The target is the twitching motility protein PilT from Nocardiopsis, possibly a single domain of it: MTVLRPRGLILDAGALLQAEDKPNGEVWTYCLQEVEAGRRPLLPAAVLAQVWRGGSRQAGLARVVKVTEVLDFGEDDAKRVGAMLGVSGTCDVVDATVVHASMRTRYAVVTSDPGDISAIGNALNYRVPLITV

The starting binder is a nanobody of 120 residues: QVQLQESGGGLVQPGGSLRLSCAASGSPLSKYFTGWYRQDPGKGRELVALILPKGDTHYAGSVKGRFTISRDNAKNTVYLEMSSLKPEDTAVYYCNAKLFESPNRVLDFWGQGTQVTVSS

Backbone model:
């Protein structure tokens, strides 16, 4: 293994889009490494909604989704994420959901845009572990 | 709880074919992430092929197009069909089955391995 990575992964939309563009790229490699280590990458359902369109061009993305654990978004999650948006002064429900999943698990967020994710975490006194792709 | 028994290894000439079998007892492999790994002496174990519970597959780049993983649910057996074998495919091949009870809780099972030797 040529790249050191944190334990546990949460995927955001940028990670899924990279897996779509580069089916055998680093996002897929990280996902395989997690499965080999006995963990499934986590995928908030709202993140999936941002990127899923159902076309044949999404085969690489679909393969990633199949190795993930898709996290439901229920009433308790909605209330917690809403409180996070209030405290952080932000309005991106999906980014806050990703940060929430990281706060619960301490897993690293795989993202193409670490600034938005880290800004929410910092406002909540939580340094989000990040893997930029 | 699953127990795994590999078979089908042996000696073969370059360009030849082999079929490895991983027969499971105790639990249906259709619930498992099942894979074939291989290991040379003194080297780490590498993933060769993976089949997901729903049947999706993945192959290492070095074997893609030459190896095929499949599962027969009625026989509770996963196969690795190897063709166009090369000397660098020589290794002990291990069957692995992982059952995820939660995203971070896995039951992880290994077979004892079967030797594949490709020599000219």
């Amino acid at each position: 293994m040529t790249v050191l990575r944190p334990r546990g992964l949460i995927l955001d939309a940028g990670a899924l889009l990279q897996a779509e563009d580069k089916p055998n790229g680093e996002v897929w490699t990280y996902c395989l490494q997690e499965v080999e280590a006995g963990r499934r990458p986590l995928l908030p359902a709202a993140v999936l909604a941002q990127v899923w369109r159902g076309g044949s061009r999404q085969a690489g993305l679909a393969r990633v989704v199949k190795v993930t654990e898709v996290l439901d978004f229920g009433e308790d999650d909605a209330k917690r994420v809403g409180a996070m948006l209030g405290v952080s002064g932000t309005c991106d429900v999906v980014d806050a959901t990703v940060v929430h999943a990281s706060m619960r698990t301490r897993y690293a967020v795989v993202t193409s845009d670490p600034g938005d994710i880290s800004a929410i975490g910092n406002a909540l006194n939580y340094r989000v572990p990040l893997i930029t792709v | 709880q699953v127990q795994l028994q590999e078979s089908g290894g042996g000696l073969v000439q370059p360009g030849g074919s082999l079929r490895l079998s991983c027969a499971a007892s105790g639990s249906p492999l259709s619930k498992y992430f099942t894979g074939w790994y291989r290991q040379d002496p003194g080297k780490g174990r590498e993933l060769v092929a993976l089949i997901l519970p729903k049947g999706d597959t993945h192959y290492a780049g070095s074997v893609k197009g030459r190896f095929t993983i499949s599962r027969d649910n009625a026989k509770n057996t996963v196969y690795l069909e190897m063709s166009s074998l090369k000397p660098e495919d020589t290794a002990v091949y291990y069957c692995n089955a992982k059952l995820f009870e939660s995203p971070n809780r896995v039951l992880d099972f290994w077979g004892q391995g079967t030797q594949v030797t490709v020599s000219s």

The site combines helical target residues, among them nonpolar W28, L32, V35 and V67 and charged E36, R63 and K66, with a loop at G38, R39 and R40 and strand residues L42 and E69. The binder's CDR1 and CDR2 lie mainly against the helices, while CDR3 covers the loop and reaches the strands. All structures and changes in binding here are computed, and none has been confirmed by measurement. Each step swaps binder residues in the parent, the best design up to that point.

The H58W+K98Y+P103R variant, set against the parent, is predicted to be a far weaker binder. In the parent, H58 hydrogen-bonds to target W28, K98 lies against target E36, and P103 pairs its backbone with that of target R40. All three gain bulk, and no reliable pose remains to show which swap matters.

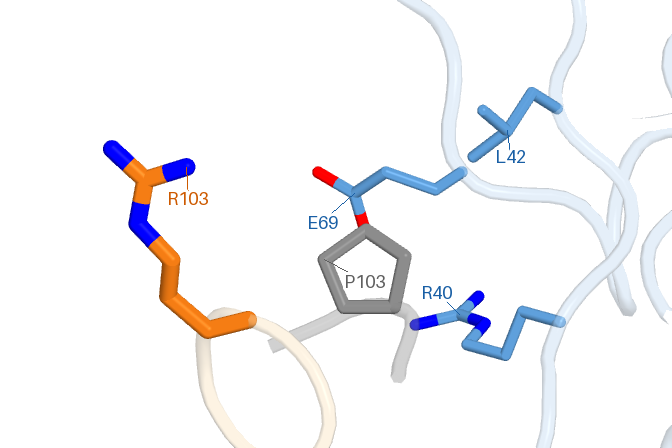
P103R is overlaid on the parent's pose near target R40, L42 and E69, with the old side chain gray, the new orange and target residues blue. Dashes in these pictures mark polar contacts in a single prediction; the description keeps to bonds found in a majority of the models.

For predicted binding, L52I+T57A+F100Y is strongly detrimental. Binder L52 ordinarily rests on target K66 and V67, T57 grazes target R63, and F100 covers target V35 and the loop. Altered branching or an added hydroxyl could disturb this packing, but the variant's placement is too uncertain to tell.

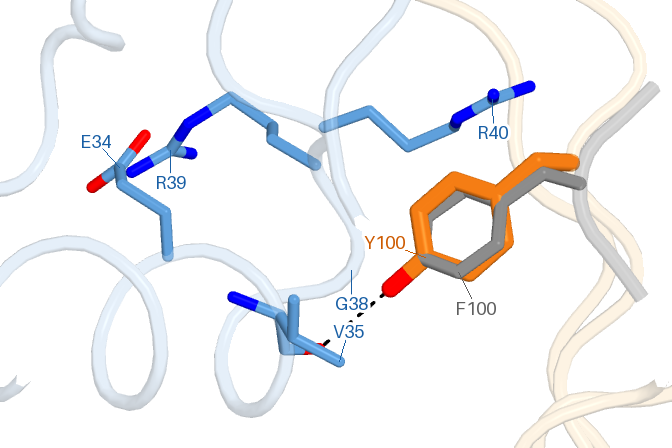
F100Y is shown with target E34, V35, G38, R39 and R40.

F33L+L50E+P103H is modelled as probably much looser than the parent. Besides replacing the proline, it removes the binder ring that meets target V35, R40 and V67 and puts a carboxylate near the target's nonpolar L32. Either could be costly, though no dependable complex emerges.

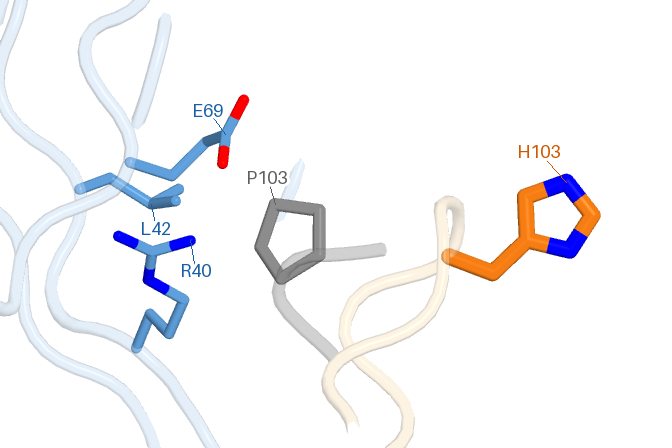
P103H is overlaid on the parent's pose near target R40, L42 and E69.

In computed binding, F33L+D56N+F100Y makes the binder far inferior to the parent. Asparagine lacks the charge behind binder D56's salt bridge to target K66, and two packing phenylalanines change with it. Their effects cannot be separated.

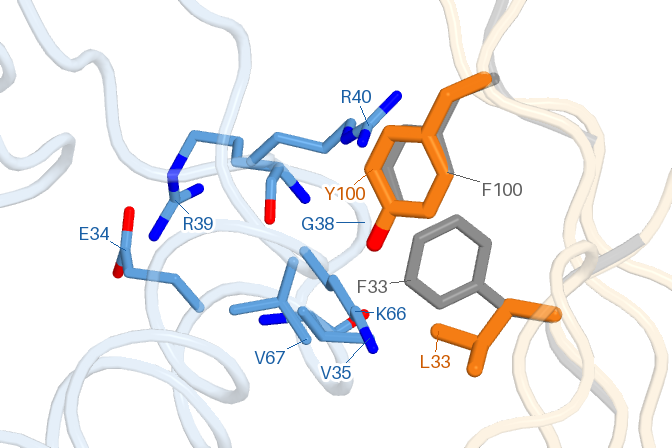
F100Y and F33L are overlaid on the parent's pose near target V35, R40 and V67.

Predicted binding after D56Q+T57D+P103V is much worse than the parent's. The binder's negative charge moves from 56 to 57, plausibly giving up the bridge to target K66, while valine replaces the proline that lies on target L42 and E69. The new contacts are unresolved.

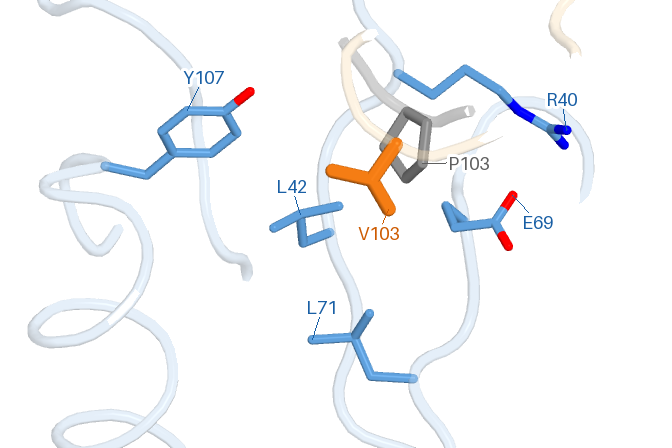
P103V is shown with target R40, L42, E69, L71 and Y107.

F33M is expected to weaken the complex greatly, and this loss belongs to a single swap. Methionine is hydrophobic but flexible, and the binder no longer settles in a clear position. The target surface at V35 and V67 appears to favor a flat, rigid ring.

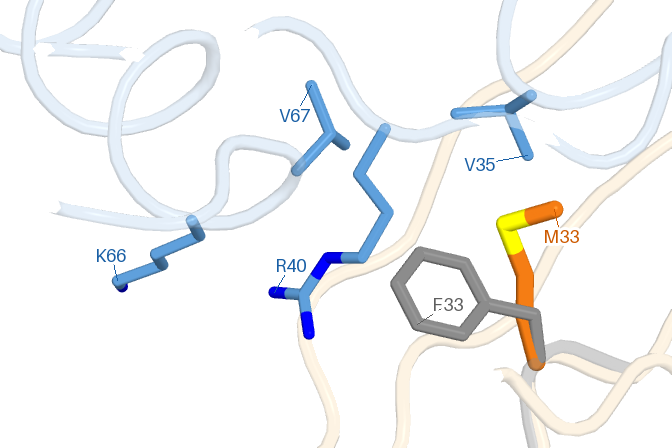
F33M is overlaid on the parent's pose near target V35, R40, K66 and V67.

The L50G+F100I+V106I variant is predicted to be a much weaker binder than the parent. It deletes a side chain near target L32 and reshapes two that meet target G38. Without a trustworthy pose, the loss cannot be assigned to any one of them.

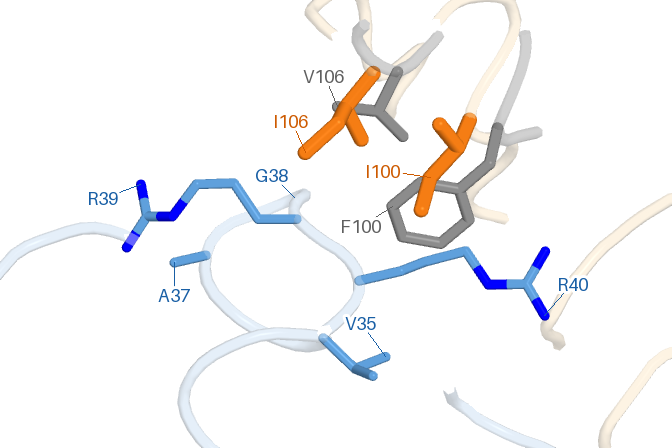
F100I and V106I are overlaid on the parent's pose near target V35, G38, R39 and R40.

For modelled binding, F33Y+L52F+V106A is detrimental, though the interface stays defined. Binder Y33 keeps target V35 and V67 but loses R40, F52 trades target K66 for W28, and A106 still meets target G38. Elsewhere, binder K98 gains contacts with target V35 and the E36 backbone, while P103 leaves target L42. The larger side chains may shift how the binder sits.

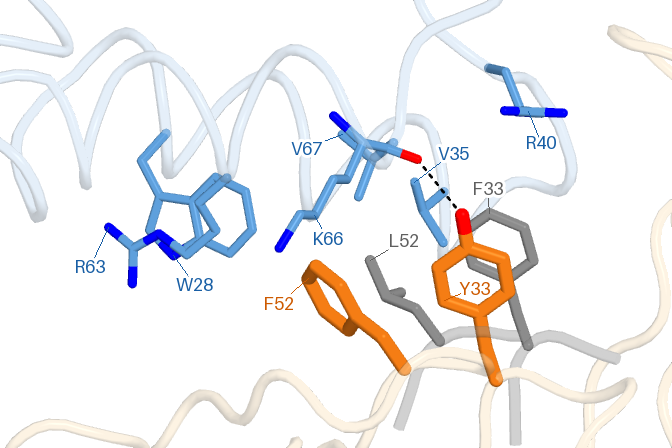
F33Y and L52F are shown with target W28, V35, R40, K66 and V67.

S102G+L107Y+D108N is modelled as probably indistinguishable from the parent, and is not kept. None of these binder positions holds the target steadily beforehand, and afterward G102 only brushes target R40 and E69. Binder D56 and T57 pick up target R63 and K98 picks up target V35, while L52 releases target K66. Contacts can rearrange without a net gain.

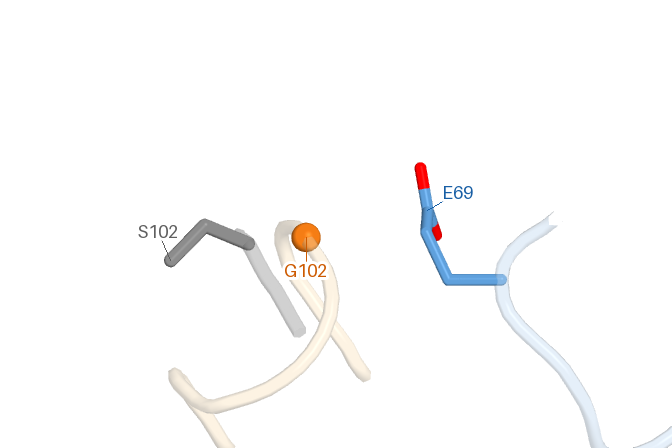
S102G is shown with target E69.

In predicted binding, F100G makes the binder far inferior to the parent. Glycine leaves nothing to cover target V35, G38, R39 and R40, and it may also loosen CDR3. No firm pose survives, which suggests that this position needs a substantial side chain.

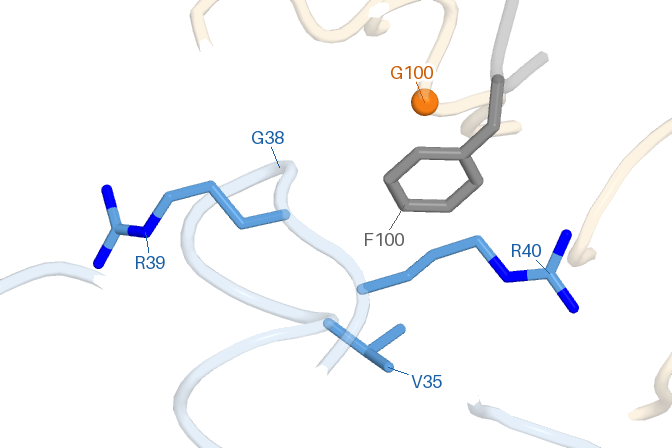
F100G is overlaid on the parent's pose near target V35, G38, R39 and R40.

Computed binding after F100E+P103K+N104W is far worse than the parent's. Glutamate near target R39 and R40, and lysine near target E69, look complementary, yet no convincing complex forms. Charge may be a poor substitute for nonpolar packing, although the bulky tryptophan at the edge of the interface could also contribute.

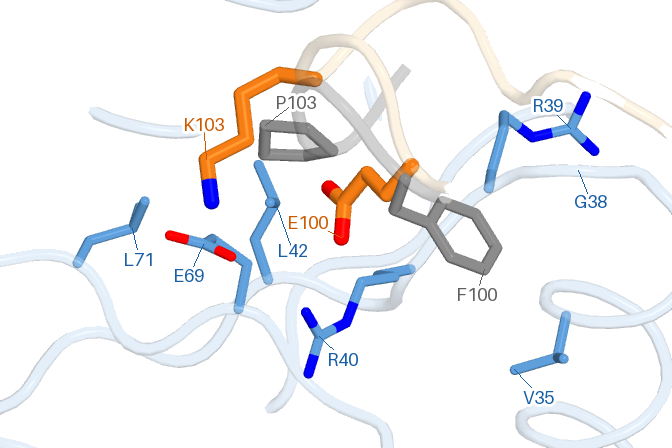
P103K and F100E are overlaid on the parent's pose near target V35, R39, R40 and E69.

F100I is expected to strengthen the complex, and this variant becomes the parent. Isoleucine covers the same target residues as phenylalanine and adds a backbone hydrogen bond to target R40, while binder P103 loses its own bond there and its packing on target L42. In CDR2, K54 meets target K66 in place of L52, and D56 and T57 engage target R63. Nonpolar bulk thus seems sufficient at 100, and the earlier loss with L50G+F100I+V106I probably reflects the other swaps or their combination.

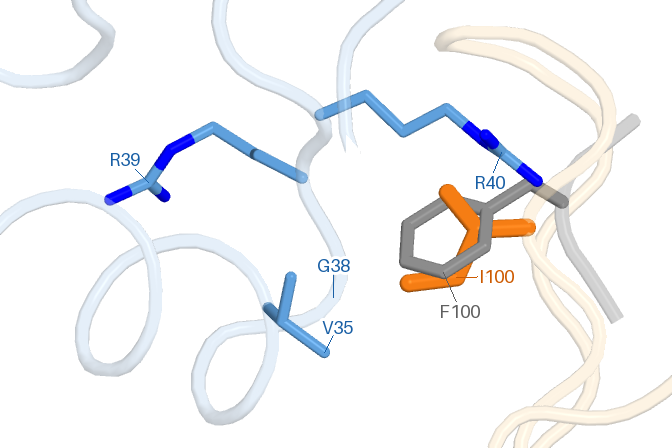
F100I is shown with target V35, G38, R39 and R40.

The L52I+T57N+P103Y variant, set against this parent, is predicted to be a stronger binder, and all three swaps carry forward. Binder I52 reaches target W28 and K66 as well as V67. N57 loses the hydrogen bond to target R63, and binder K54 and D56 lose packing. Y103 only skims target E69, as proline does, but neighboring N104 gains a hydrogen bond to target Y107. That bond and the wider reach of I52 may outweigh the losses.

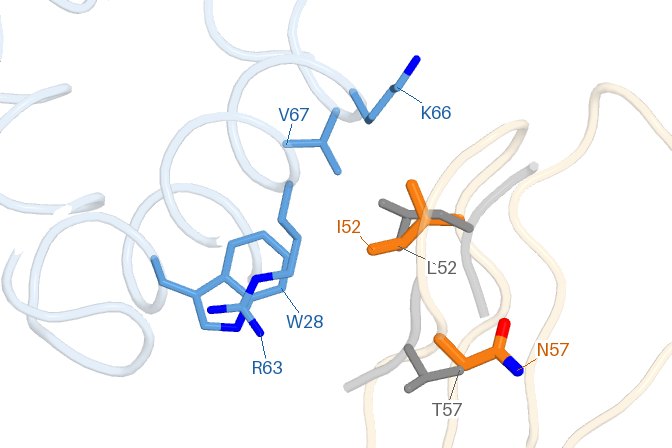
L52I and T57N are shown with target W28, R63, K66 and V67.

For predicted binding, N57T+I100F+V106A is beneficial, giving a new parent. Restored T57 recovers its backbone hydrogen bond to target R63, restored F100 keeps the loop packing but drops the bond to target R40, and A106 sits on target G38, which valine only grazes in the preceding design. Binder Y37 gains a hydrogen bond to target E36, and K54 and D56 regain their packing, while F33, I52 and N104 let go of target R40, W28 and Y107 respectively. The better residue at 100 may depend on its neighbors, or the other swaps may carry the gain.

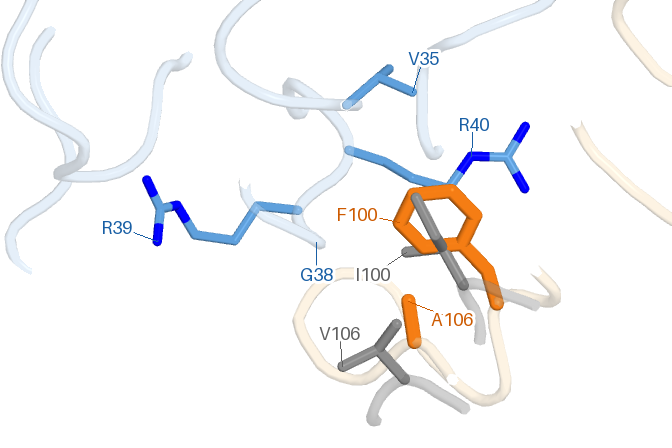
I100F and V106A are shown with target V35, G38, R39 and R40.

F33R+K98R+A106L is modelled as probably far looser than the parent. It places a charge against target V35 and V67, alters the lysine that bonds to the backbone of target E36, and adds bulk beside target G38. Each is a plausible cost, but no settled pose distinguishes them.

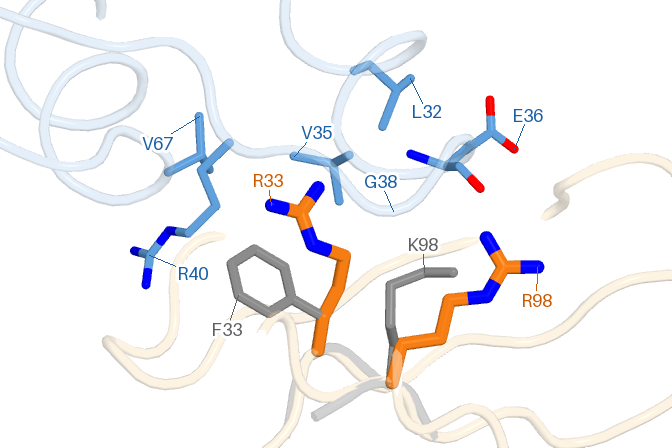
F33R and K98R are overlaid on the parent's pose near target V35, E36, R40 and V67.

In computed binding, L50F+I52V+F100V makes the binder greatly inferior to the parent. The valines offer less surface to target V67 and the loop, and a ring at 50 might crowd target L32. These remain guesses, since the variant cannot be placed reliably.

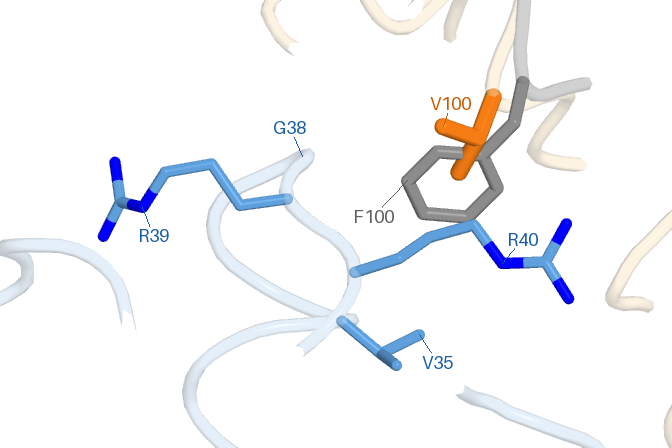
F100V is overlaid on the parent's pose near target V35, G38, R39 and R40.

Predicted binding after F33L+F100I+R105K is much worse than the parent's, with no clear pose. Binder R105 scarcely reaches target G38, and F100I alone is favorable in the starting background. Suspicion therefore falls on losing the ring at 33, in keeping with F33M, though this step does not isolate it.

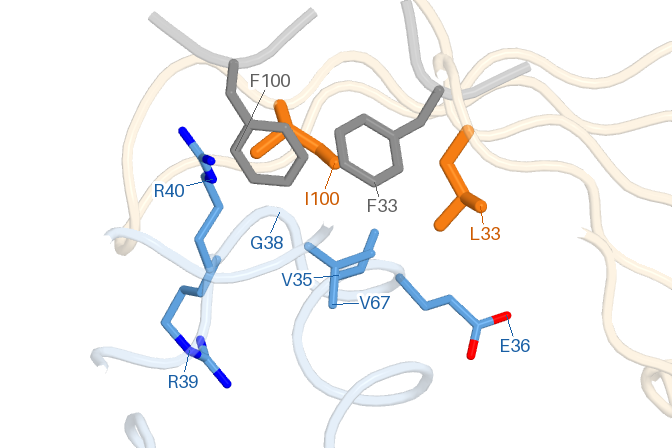
F100I and F33L are shown with target V35, G38, R39, R40 and V67.

The best design overall differs from the start by L52I+P103Y+V106A and is predicted to bind far better, with a confidently modelled interface: QVQLQESGGGLVQPGGSLRLSCAASGSPLSKYFTGWYRQDPGKGRELVALIIPKGDTHYAGSVKGRFTISRDNAKNTVYLEMSSLKPEDTAVYYCNAKLFESYNRALDFWGQGTQVTVSS

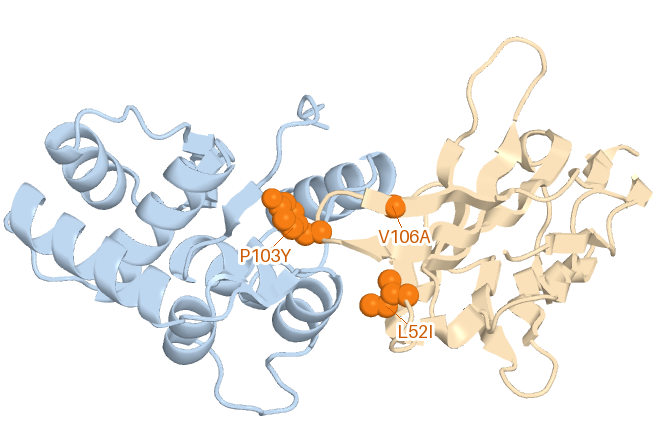
The final complex is shown with the target pale blue, the binder pale orange and the side chains that differ from the start as orange spheres.

The predictions favor a binder with phenylalanine at 33 against target V35 and V67, and a large nonpolar residue, phenylalanine or isoleucine, at 100 over the target loop. In the best design, I52 covers target K66 and V67, small A106 fits against target G38, and Y103 lies on target L42, E69 and Y107 while pairing its backbone with target R40. These three swaps are supported only in combinations.

Polar contacts surround this core: binder H58 with target W28, acidic D56 with target K66, the T57 backbone with target R63, and Y37 and K98 with target E36. The predictions most clearly disfavor methionine at 33 and glycine at 100. Less directly, they argue against neutralizing D56 or introducing charge at binder positions 33, 50, 100 and 103.